Recognition of a DUF1488 protein by an antibody Fv

The target is a DUF1488 family protein from Pseudomonadota, with the sequence: MNHTQNNNNDFRSHNVTVGKYLISPLVRPADDGHYACSVSIRSGTGSATTDRVVRLTQLFRDRIAATEHAVSEGLAWVGGAVSAPRARA

The binder is an antibody Fv whose heavy chain (HC) and light chain (LC) are each numbered sequentially, not by an antibody scheme. It starts as: VH: QVQLVQSGAEVKKPGSSVKVSCKASGGTINDKLVSWVRQAPGQGLEYLGYIYVPIGYINYNEKFKGRVTITADKSTSTAYMELSSLRSEDTAVYYCARSAFPSPLSNDKIEVWGQGTMVTVSS VL: DVVMTQSPLSLPVTLGQPASISCRSSQSLYSSNYNAYLNWFQQRPGQSPRRLIYKVSNRDSGVPDRFSGSGSGTDFTLKISRVEAEDVGVYYCMQQSVFGSTFGQGTKLEIK

The site centres on a target helix running from I64 to S83, bordered by a loop around Q58 and a strand bearing V16 and V18. The HC covers a hydrophobic patch of V18, L75, V78 and V82, while the LC meets the more polar surface around Q58 and E68. Binder residues carry a chain label throughout; unlabelled residues are the target's.

All structures and binding changes here are computed predictions, not observations. Each variant is made from, and compared with, the best design so far, called the template.

HC I55Y with LC Y30I probably impairs binding severely. In the template, HC I55 nestles among V18, L75, V78 and V82, and LC Y30 lies against F60 and A65. The variant cannot be placed reliably on the target, so crowding of the patch and loss of the LC ring are only possible causes.

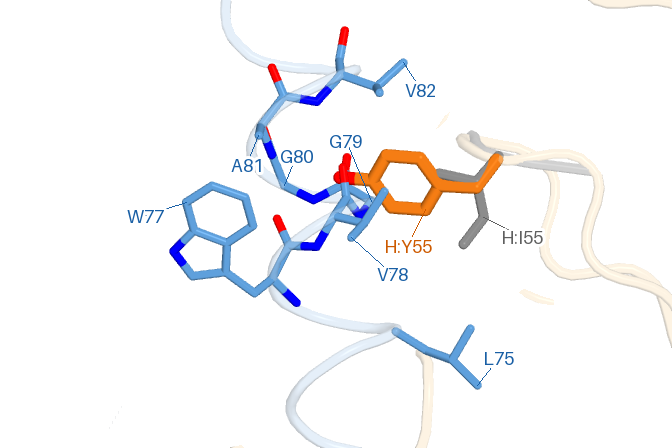
HC I55Y, overlaid on the template complex near L75, V78 and V82, with the old side chain gray, the new one orange and target residues blue. In every panel, a dashed line is a polar contact in that particular model; the text follows the consensus of the predictions, so the two can differ.

With HC Y57W, HC I58T and LC Y30W, the binder is expected to bind about as tightly, and the template stands. HC W57 keeps the tyrosine's partners, V16, V18 and L75, while HC position 58 stays out of contact. LC W30 only grazes the target, the binder shifts, and LC V98 loses V71. Larger rings seem to buy nothing here.

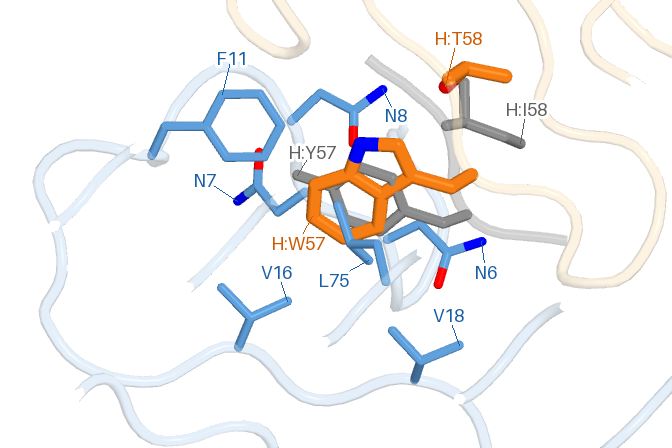
HC Y57W and HC I58T, with V16, V18 and L75.

Predicted binding by the variant with HC N30Q, HC Y52T and LC Y30N trails that of the template. HC N30 has no lasting contact to lose, but the other edits remove rings that rest on G79 and on F60 and A65. Small polar groups may not replace those surfaces, though no dependable structure confirms this.

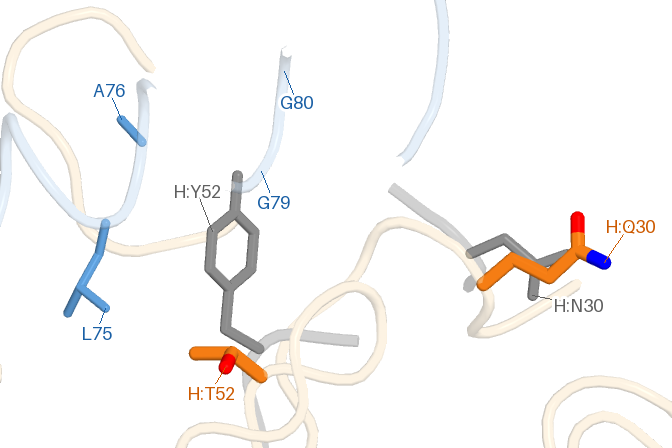
HC Y52T and HC N30Q, with L75, A76, G79 and G80.

Relative to the template, LC L29G and LC S97R make a better predicted binder, and both are kept. LC R97 turns a hydrogen bond with E68 into a salt bridge. Where the leucine had no firm contact, LC G29 forms backbone hydrogen bonds with R61 and D62, perhaps because glycine frees the loop to bend. LC Y34 also gains F60 and H69, while LC V98 loses V71. Either edit could carry the gain.

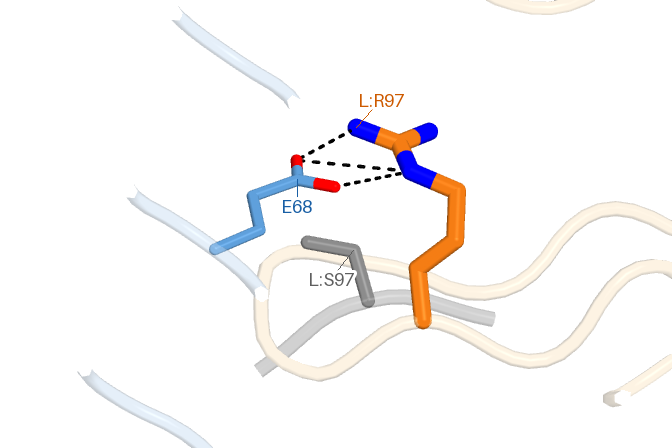
LC S97R beside E68.

Were the binder to take on HC P54V, LC N33A and LC Y34H, the expected result would be better binding, so this variant becomes the template. HC V54 settles against V82, which proline only brushed, plausibly extending the hydrophobic contact. LC A33 gives up a faint touch on Q58, and LC H34 leans on Q58 in place of F60, E68 and H69.

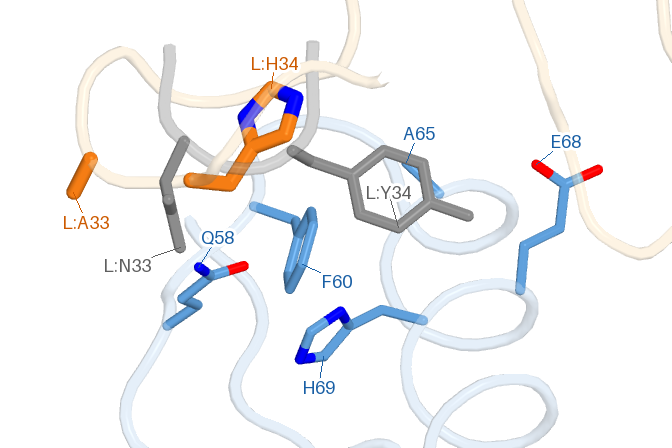
LC Y34H and LC N33A, with Q58, F60, E68 and H69.

LC G29L with LC A33N, a pair of reversions, is a probable impairment. Leucine forfeits the backbone bonds to R61 and D62, while asparagine recovers only a glancing contact with Q58. This supports a role for the glycine without isolating it.

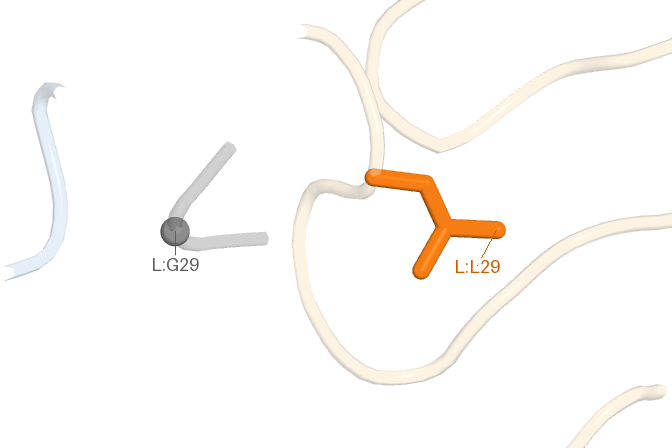
LC G29L, with the template overlaid on the variant and no target residue near enough to draw.

With HC I55K and LC V98L, the binder is expected to bind far less tightly. No trustworthy structure emerges. Lysine would bring a charge into the patch around L75 and V78, where shedding its water is costly. Leucine might also crowd the spot where LC V98 now meets E68, V71 and S72.

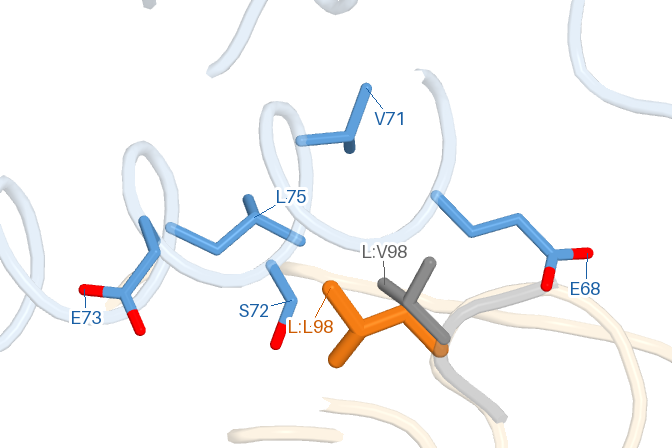
LC V98L, overlaid on the template complex near E68, V71 and S72.

Modelled binding by the variant with HC N59S, HC F101L and LC G29I falls short of the template's. HC position 59 stays out of contact, and HC L101 still meets L75 and A76, but LC I29 loses the bonds to R61 and D62. The binder moves, gaining contacts at S72, L75 and G79 and losing others at H14 and E73. Replacing the glycine is again suspect, as is removing the ring.

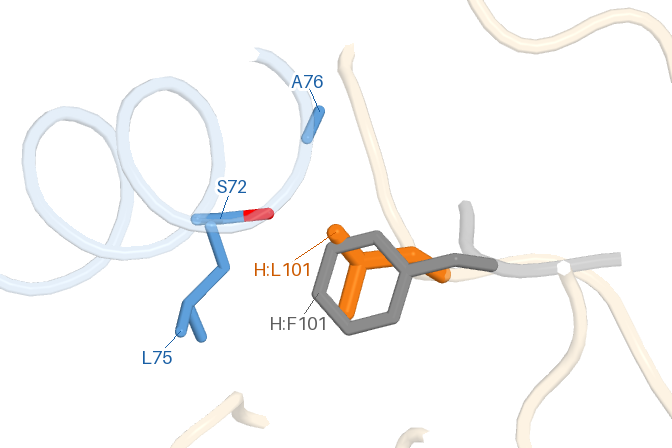
HC F101L, with S72, L75 and A76.

Relative to the template, HC P102N and LC R97N make a poorer predicted binder. HC N102 gains a backbone hydrogen bond to S72, but LC N97 touches E68 without a salt bridge, and LC F99 parts from H14. The missing charge pair is the likeliest cost.

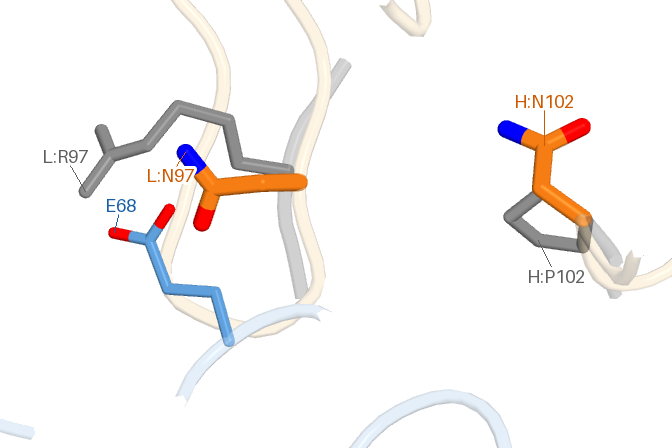
LC R97N and HC P102N, with E68.

Taking on HC P104E and LC N35F is predicted to improve binding, and both edits join the template. Where proline simply rested on E73, HC E104 makes a backbone hydrogen bond to it, and also lies against and hydrogen-bonds to H69. LC F35 covers Q58 and H69, whereas asparagine hardly reached Q58. LC Y37 gains a hydrogen bond to E73, and HC V54 reaches G79. Together these apparently outweigh placing a negative charge near E73.

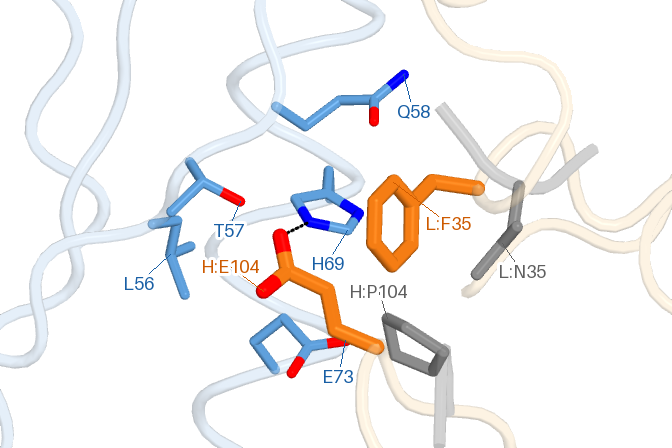
HC P104E and LC N35F, with Q58, H69 and E73.

LC S31R with LC Y37W is probably a wash, and is not adopted. The hydrogen bonds from LC S31 to the L59 backbone and from LC Y37 to E73 both vanish without replacement. They may be worth little because water can satisfy the same groups.

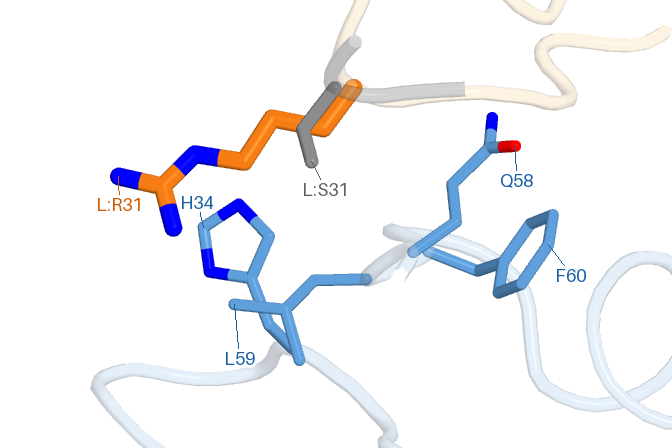
LC S31R, with Q58, L59 and F60.

With LC F35L and LC Y37N, the binder is expected to bind about as tightly, leaving the template unchanged. LC L35 keeps Q58 and exchanges H69 for F60, so an aliphatic group may serve in place of the ring. LC N37 drops the bond to E73, while LC G29 renews a backbone bond to R61 that had lapsed in the template.

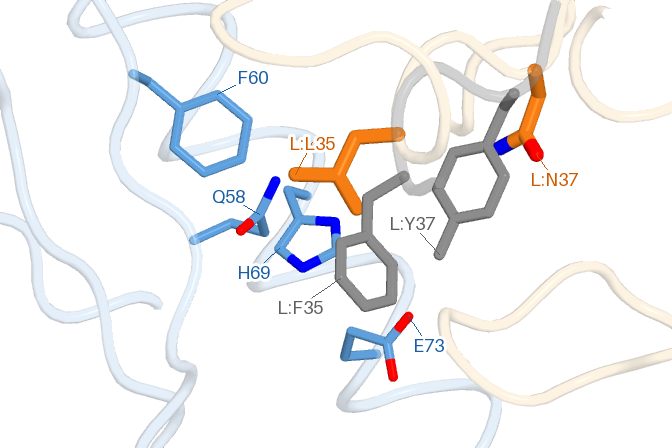
LC F35L and LC Y37N, with Q58, F60, H69 and E73.

Computed binding by the variant with HC E104P, LC Y30R and LC S31N trails the template's. Proline still touches H69 and E73 but hydrogen-bonds to neither, and LC Y37 also releases E73. LC R30 leaves F60 and A65 for I64 and a salt bridge with D62, while LC N31 loses the bond to L59. The new charge pair does not appear to repay these losses.

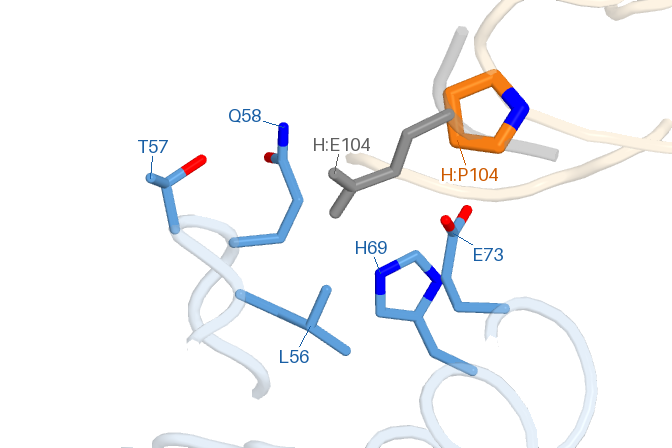
HC E104P, with Q58, H69 and E73.

Relative to the template, HC Y52F and LC Y37H make a roughly equivalent predicted binder, and neither is kept. HC F52 still lies over G79, suggesting that the hydroxyl is dispensable. LC H37 loses E73, and HC E104 its hydrogen bond to H69, so neither bond seems essential.

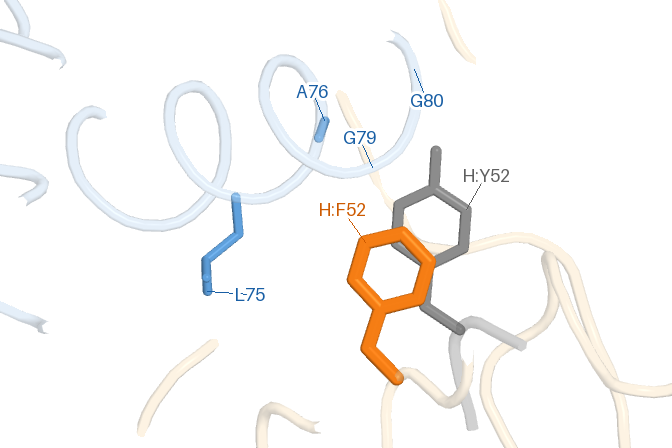
HC Y52F, with L75, A76, G79 and G80.

Were the binder to take on HC I55V and LC Y30R, little change in binding would be expected, so the template stays. HC V55 holds V18 and V78 but no longer reaches L75 or V82. LC R30 again trades F60 and A65 for D62 and I64, and HC E104 gains hydrogen bonds to the backbone of T57 and Q58. Gains and losses may cancel.

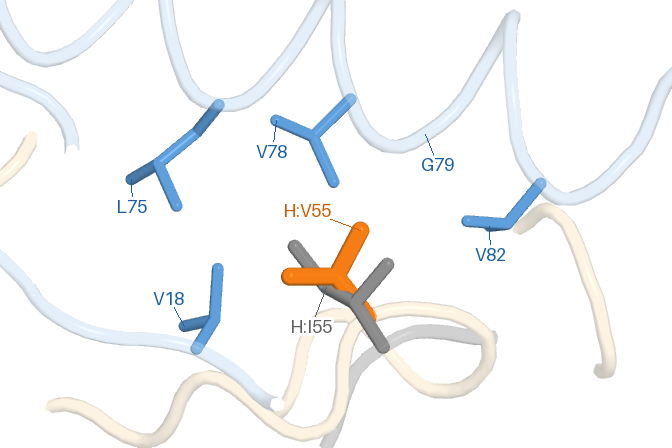
HC I55V, with V18, L75, V78 and V82.

LC Y37F with LC V98Y probably impairs binding. LC F37 cannot hydrogen-bond to E73, but other variants tolerate that loss, which points toward LC Y98. This larger residue leaves E68 and reaches L75, while LC F99 loses V71 and HC F101 loses S72, as though the ring displaces its neighbours.

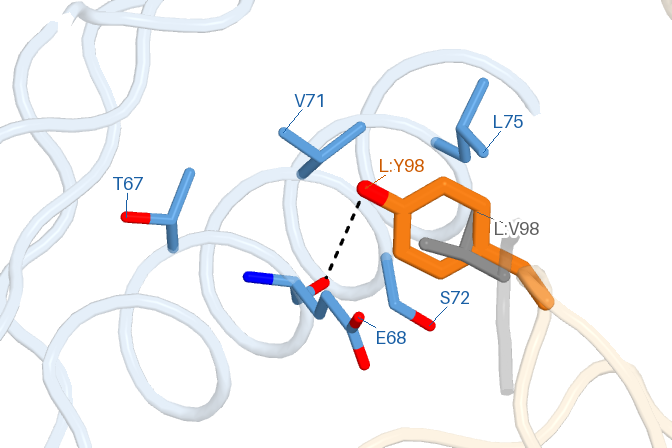
LC V98Y, with E68, V71, S72 and L75.

The best design carries HC P54V and HC P104E, together with LC L29G, LC N33A, LC Y34H, LC N35F and LC S97R. It has a confidently modelled interface and is predicted to bind far better than the start. Its sequence is: VH: QVQLVQSGAEVKKPGSSVKVSCKASGGTINDKLVSWVRQAPGQGLEYLGYIYVVIGYINYNEKFKGRVTITADKSTSTAYMELSSLRSEDTAVYYCARSAFPSELSNDKIEVWGQGTMVTVSS VL: DVVMTQSPLSLPVTLGQPASISCRSSQSGYSSAHFAYLNWFQQRPGQSPRRLIYKVSNRDSGVPDRFSGSGSGTDFTLKISRVEAEDVGVYYCMQQRVFGSTFGQGTKLEIK

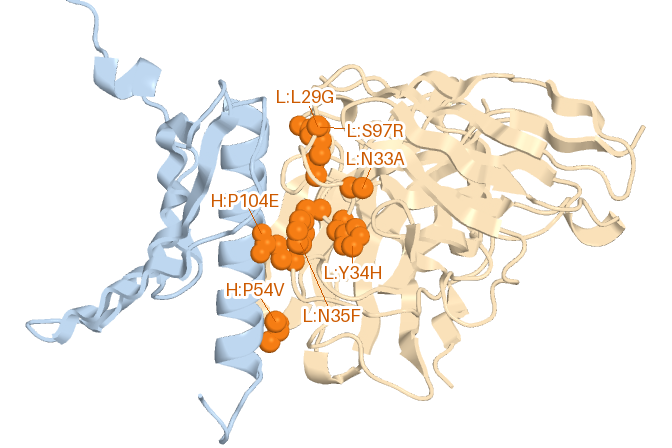
The whole final complex, with the target pale blue, the binder pale orange and side chains that differ from the start as orange spheres.

Over the hydrophobic patch, the predictions favor compact, branched side chains at HC positions 54 and 55, surrounded by aromatic rings at HC 52, 57 and 101. Toward the polar end, they favor arginine at LC 97 to pair with E68, flanked by LC V98 and LC F99 against V71. Near Q58 and H69, they favor glutamate at HC 104 with a hydrophobic residue at LC 35. Glycine is preferred at LC 29, although its backbone bonds do not persist in every model, and tyrosine at LC 30 suits F60 and A65. LC 37 accepts varied side chains.

The predictions argue against charge or a large ring at HC 55, extra bulk at LC 29 or 98, and loss of the positive charge at LC 97. Because every variant combines edits, each of these preferences remains an inference.